Student: The target is the pilus assembly protein PilZ: MSTDQDQRTSIAEIDYSRDTLFGPIPMQATCRVRLATVEHAGHRLRELTILGEVPDYLSKSTVIRVALDGRIEAGPIRDQFPVRDADEAQFKLLFENEHRRRTY

The starting design is a 70-residue minibinder: NFFFFSSNRRLRREFYELVRANEKKIERRRGAGAARLRREYRSLTRAFKAARSDADRERVLRRMRRLLQQ

Folding the sequences together gives this model.
């Protein structure tokens, strides 16, 4: 059973990567998002839901950093998929938070 | 870490814009000139990401701007 995480929408700064002729470069965007913990293939991952317009090239990134409510989570993107629901969510990705600490 | 860049939004935005502009410029070129510009911009991109201060990032951006005008 999915946890009853009433997912508040929040404003997050998101950093991710774009491959270029000069190598990967950082990209950044400010988005309305929801964050939740989900179980995927026996691992606990962070599910980031993008509300509204999806940042250009985010779907092609392999890494992400999310800054939200004074906390920072960052790590590899493990999966991504379009949203089947029409509740204004436009895109979801699953990432592994490599620096999960109690306080940042 | 790839994600620890300057918190200065202006510097980051300018960096993204310069990378894009130079990609467009290089896509229109062929041969050794394009290869040289690609190498120089790759080196500058690494320097921007590795910089430890906004002053160093500003210096890299000035070099990137200069290359775009050539």
């Amino acid at each position: 059973m999915s946890t009853d995480q009433d997912q508040r929408t929040s404003i997050a700064e998101i950093d991710y990567s774009r491959d270029t002729l000069f190598g990967p470069i950082p990209m950044q965007a400010t988005c309305r998002v929801r964050l939740a913990t989900v179980e995927h293939a026996g691992h606990r991952l962070r599910e980031l839901t993008i509300l509204g317009e999806v940042p250009d090239y985010l779907s092609k990134s392999t890494v992400i950093r999310v800054a939200l409510d004074g906390r920072i989570e960052a790590g590899p993107i493990r999966d991504q998929f379009p949203v089947r629901d029409a509740d204004e969510a436009q895109f979801k990705l699953l990432f592994e938070n490599e620096h999960r600490r109690r306080t940042y | 870490n790839f994600f620890f860049f300057s918190s200065n939004r202006r510097l980051r935005r300018e960096f993204y814009e310069l990378v894009r502009a130079n990609e467009k410029k290089i896509e229109r070129r062929r041969g050794a000139g394009a290869a040289r510009l690609r190498r120089e911009y790759r080196s500058l991109t690494r320097a921007f990401k590795a910089a430890r201060s906004d002053a160093d990032r500003e210096r890299v951006l000035r070099r990137m701007r200069r290359l775009l005008q050539q």

How does it sit?

Tutor: Its two helices gather around the target's loop residue Phe22, while its N-terminal phenylalanines lie against target strands. Binder Glu23 forms a salt bridge with target Arg18 and a hydrogen bond to the backbone of target Leu21. All structures and outcomes here come from prediction, so real binding may differ.

Student: What do the binder replacements Arg42Lys and Thr45Val do?

Tutor: The predicted effect is positive, making this the best design so far. In the second helix, Lys42 keeps arginine's contact with target Phe22. Val45 rests against that ring, which threonine only grazed, so a nonpolar side chain may suit it better.

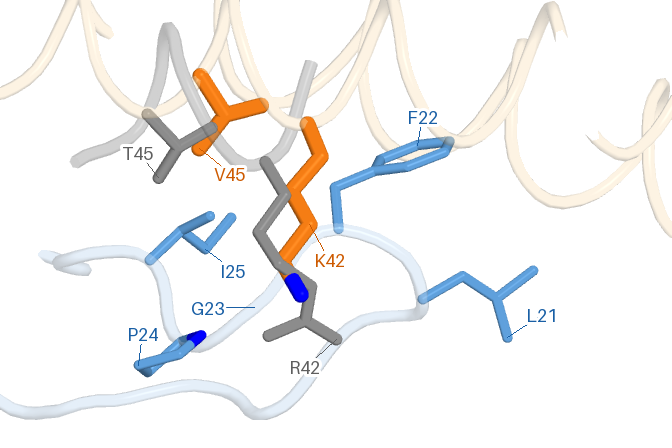
Arg42Lys and Thr45Val near target Phe22 and Ile25, with old side chains gray, new ones orange and target residues blue. These views use one predicted model apiece and draw its polar contacts as dashes; the discussion ignores those that don't recur across predictions.

Student: And Arg20Lys, Glu23Asp, Ile26Ala and Lys42Glu?

Tutor: This mutant is far less likely to bind, by the model, and has no reliable placement. Shortening Glu23 may strain its bridge to target Arg18, but Ile26 and Lys42 also touched target Phe22, so the blame is unclear.

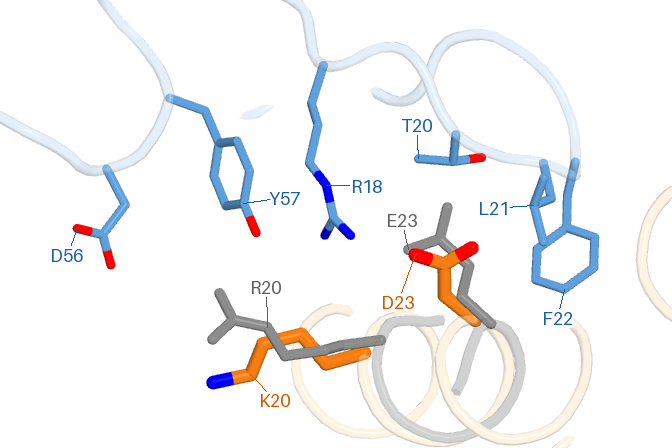
Glu23Asp and Arg20Lys laid onto the earlier pose, near target Arg18 and Leu21.

Student: What about Arg12Gln with Tyr16Met?

Tutor: The calculation strongly disfavors it and finds no dependable pose. Both original residues, in the first helix, hydrogen-bonded to target Gln28, and Tyr16 also touched target Met27. Methionine has no hydroxyl to offer.

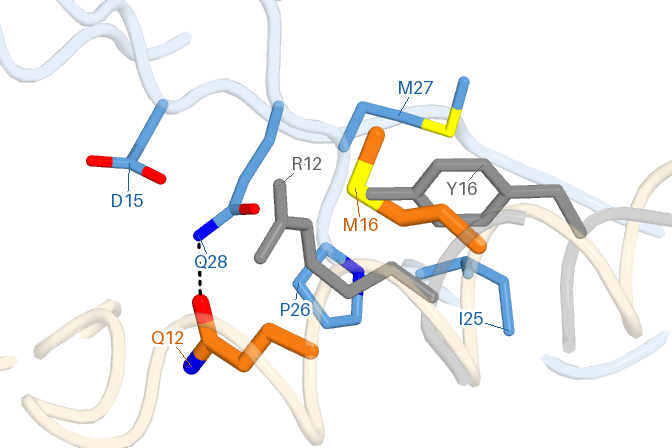
Tyr16Met and Arg12Gln near target Met27 and Gln28.

Student: Suppose we take Arg12Val, Tyr16Trp, Arg38Glu and Lys42Pro.

Tutor: That is a much poorer predicted binder, with no settled position. The hydrogen-bonding partners of target Gln28 change again, along with two neighbors of target Phe22. Proline may also distort the second helix.

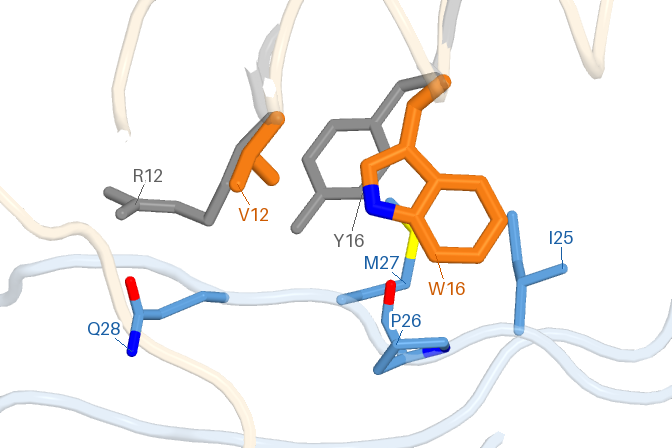
Tyr16Trp and Arg12Val laid onto the earlier pose, near target Met27 and Gln28.

Student: How does Phe4Leu with Glu23Met fare?

Tutor: It underperforms badly in silico, leaving the pose uncertain. Phe4 lay against target Pro26. Methionine approximates glutamate's length but cannot form its salt bridge to target Arg18, a plausible cost.

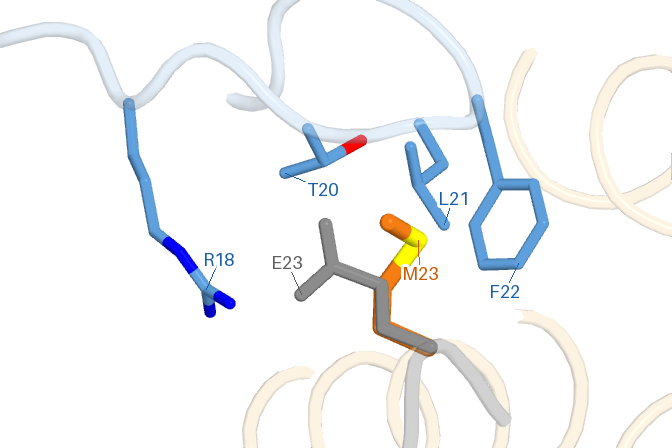
Glu23Met laid onto the earlier pose, near target Arg18 and Leu21.

Student: And Arg9Lys with Arg20Trp?

Tutor: The predicted effect is strongly negative, with no trustworthy pose. Arg9 formed a salt bridge with target Glu13. Arg20 sat near the like charge of target Arg18; tryptophan removes that repulsion but may be too bulky.

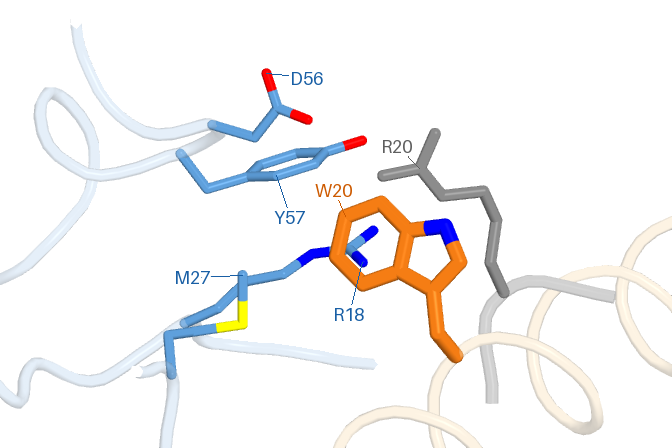
Arg20Trp near target Arg18 and Tyr57.

Student: What of Ile26Val and Lys49Ile?

Tutor: The calculation favors them, and both carry forward. Val26 touches target Leu21 as well as Phe22. Ile49 gives up lysine's hydrogen bond to the backbone of target Pro24 but stays against Pro26, and binder Tyr16 gains target Ile25. Nonpolar contact seems to compensate.

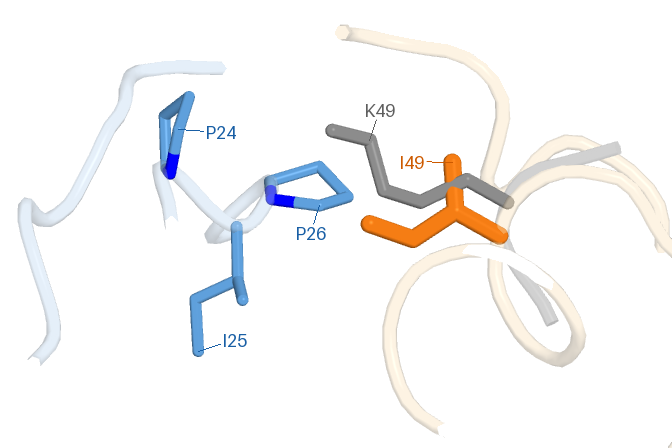
Lys49Ile near target Pro24, Ile25 and Pro26.

Student: Then Phe4Ile with Val19Ala?

Tutor: Binding becomes much less likely, by the model, and no clear pose emerges. Phe4 had no consistent contact at this stage, whereas Val19 sat against target Thr20 and Phe22. Alanine may leave a gap there.

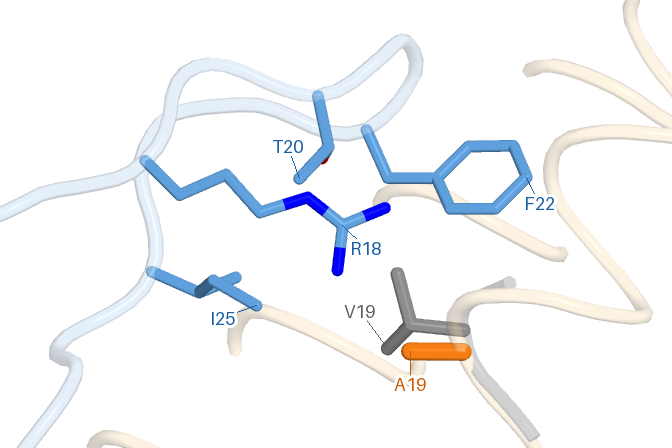
Val19Ala laid onto the earlier pose, near target Thr20, Phe22 and Ile25.

Student: How about Arg13Ala and Asn22Phe?

Tutor: This mutant outperforms the best design so far in silico and takes its place. Neither residue at 13 has a lasting contact. The binder's new Phe22 meets the target's Phe22, as asparagine did, perhaps with a better fit between rings. Some nearby contacts disappear, so the explanation is incomplete.

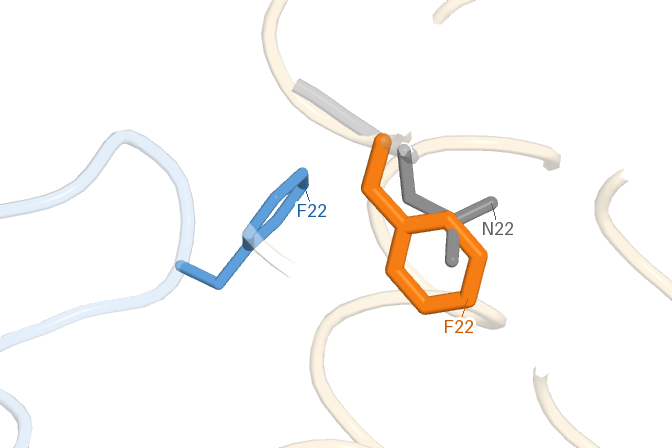
Binder Asn22Phe beside target Phe22.

Student: What happens with just Glu23Asp and Lys42Glu?

Tutor: They give a far poorer predicted binder that cannot be placed reliably. Aspartate keeps the charge but may not reach both target Arg18 and the Leu21 backbone. The charge reversal beside target Phe22 could also contribute.

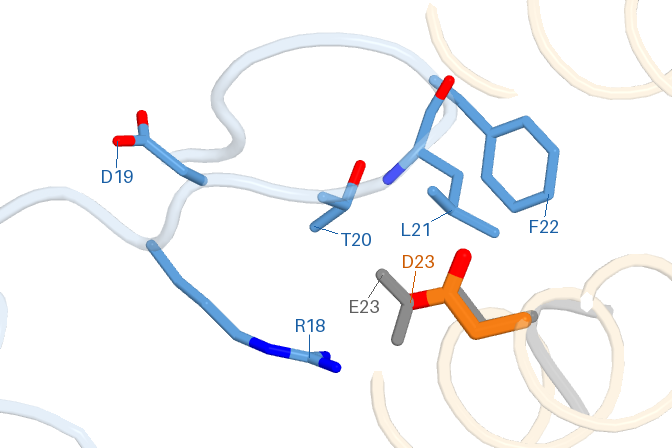
Glu23Asp laid onto the earlier pose, near target Arg18 and Leu21.

Student: And Val45Leu with Ile49Leu?

Tutor: The predicted effect is negative. Leu45 adds target Ile25 to its contacts, but Leu49 loses it, and binder Val19 loses target Phe22. Side-chain shape seems to matter even among nonpolar residues.

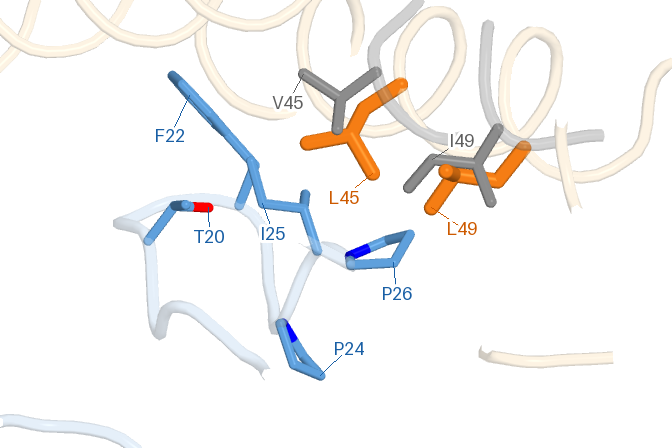
Ile49Leu and Val45Leu near target Phe22, Ile25 and Pro26.

Student: What about Phe5Met and Phe15Tyr?

Tutor: They are heavily disfavored by the calculation, and the pose is unresolved. Phe5 touched target Pro26, and Phe15 touched target Ile25. Tyrosine's hydroxyl may sit poorly against that nonpolar side chain.

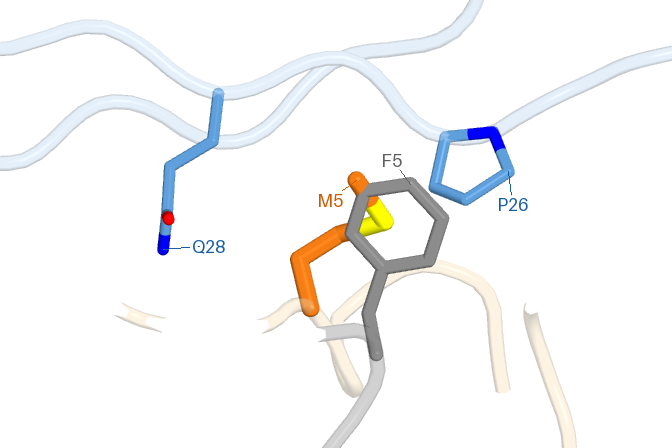
Phe5Met near target Pro26 and Gln28.

Student: Next, Phe2His with Lys42Tyr?

Tutor: This pair falls far behind in silico, without a credible pose. Phe2 leaned on target Arg65, and Lys42 on target Phe22. Either histidine's polarity or tyrosine's bulk could be responsible.

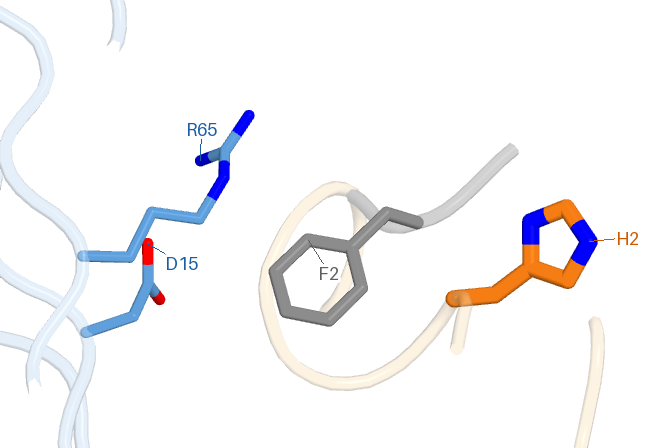
Phe2His laid onto the earlier pose, near target Asp15 and Arg65.

Student: And Phe15Ala with Phe22Met?

Tutor: The model rates binding far less likely. Met22 still touches target Phe22, but Ala15 no longer reaches target Ile25. The binder shifts: Arg12 gains a salt bridge to target Asp15, while Ile49 leaves target Ile25 and Pro26, and Tyr16 loses its bond to the target's backbone. Phe15 may have been holding this region in place.

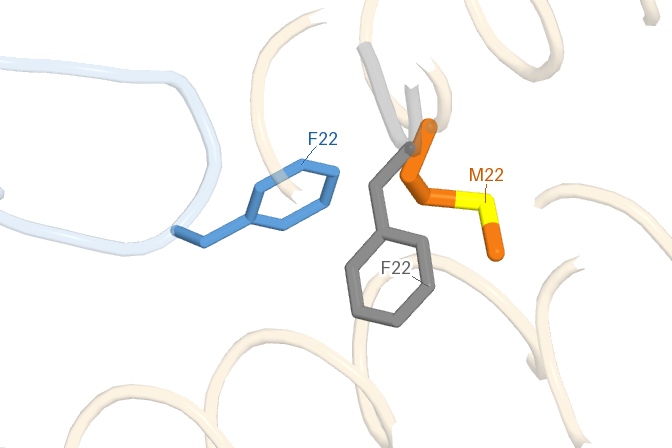
Binder Phe22Met beside target Phe22, with the old binder laid onto the new pose.

Student: What do Phe5Arg, Arg9Lys, Arg20Asn and Arg38Leu do?

Tutor: They make a better predicted binder, now the best design so far. Asn20 hydrogen-bonds to target Arg18, where arginine brought like charges together. Leu38 nestles against target Leu21 and Phe22, improving on arginine's glancing contact. Arg5 gives up target Pro26, and position 9 has no stable contact before or after. Asn20 and Leu38 are plausible contributors, though neither is isolated.

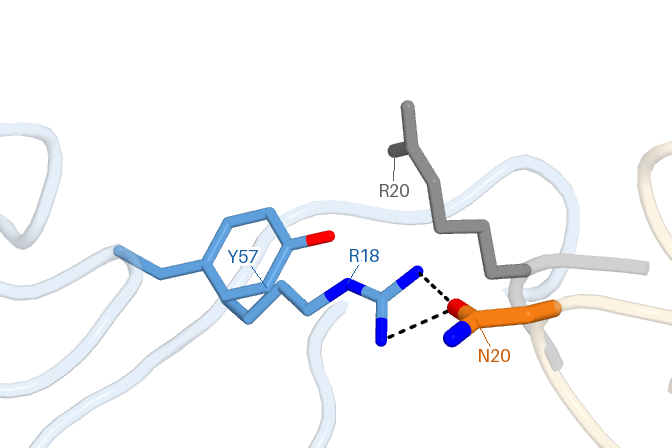
Arg20Asn near target Arg18 and Tyr57.

Student: How about Glu23Asn with Ile49Leu?

Tutor: The predicted effect is sharply negative. Leu49 keeps target Ile25 and Pro26, but Asn23 only touches target Leu21, losing both the Arg18 salt bridge and the backbone hydrogen bond. That points toward position 23.

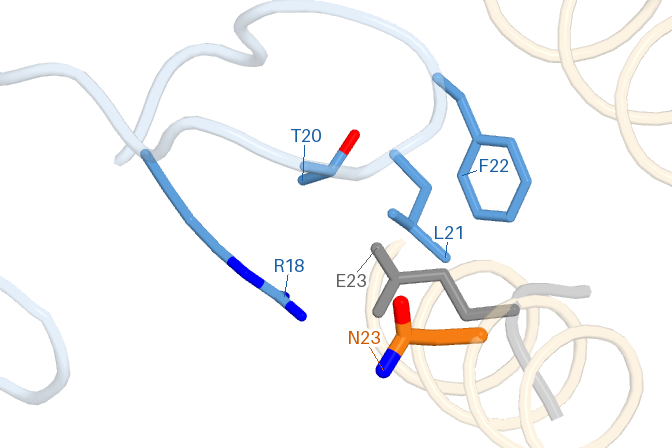
Glu23Asn near target Arg18, Leu21 and Phe22.

Student: And Val19Ala with Asn20Thr?

Tutor: This mutant underperforms by a wide margin in silico. Thr20 preserves the hydrogen bond to target Arg18, but Ala19 loses target Thr20 and only brushes Phe22 and Ile25. Binder Tyr16 and Val26 lose contacts too, suggesting that valine's bulk supports its neighbors.

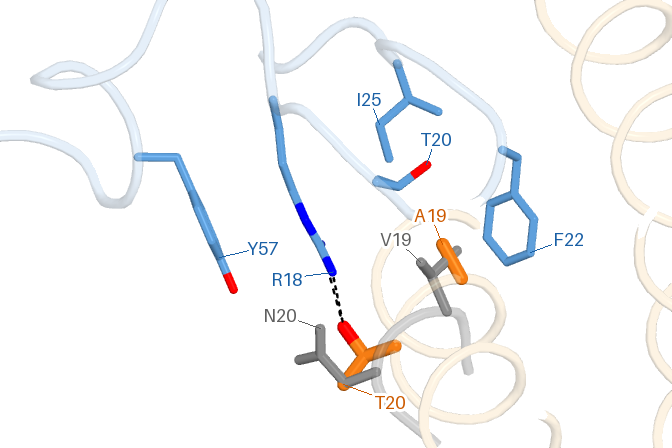
Val19Ala and Asn20Thr near target Arg18, Phe22 and Ile25.

Student: Which design is best overall?

Tutor: The one that added Phe5Arg, Arg9Lys, Arg20Asn and Arg38Leu to the earlier retained replacements. It is a far better predicted binder than the start, with a confidently modelled interface: NFFFRSSNKRLRAEFYELVNAFEKKVERRRGAGAARLLREYKSLVRAFIAARSDADRERVLRRMRRLLQQ

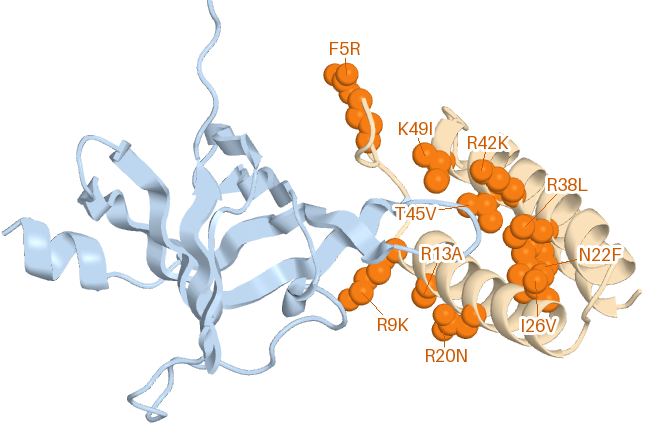
The final complex, with the target pale blue, the binder pale orange and side chains that differ from the start as orange spheres.

Student: So what does this target want from a binder?

Tutor: The predictions favor a nonpolar cradle for target Leu21 and Phe22, built from binder Val19, Phe22, Val26, Leu38, Tyr41 and Val45, with Lys42 alongside. Binder Phe15 and Ile49 cover the target's Ile25 and Pro26 patch, and phenylalanines 2 to 4 lie on its strands.

Among polar contacts, they favor a long acidic side chain at 23 and a small neutral hydrogen-bonding one at 20, both facing target Arg18. Binder Arg12 bonds to target Gln28, and Tyr16 to the nearby backbone.

They argue against shortening or neutralizing Glu23, shrinking Phe15 or Val19, replacing Arg12 and Tyr16, and putting leucine at 49 or glutamate, proline or tyrosine at 42. Every mutant combines replacements, so each single-position preference remains an inference.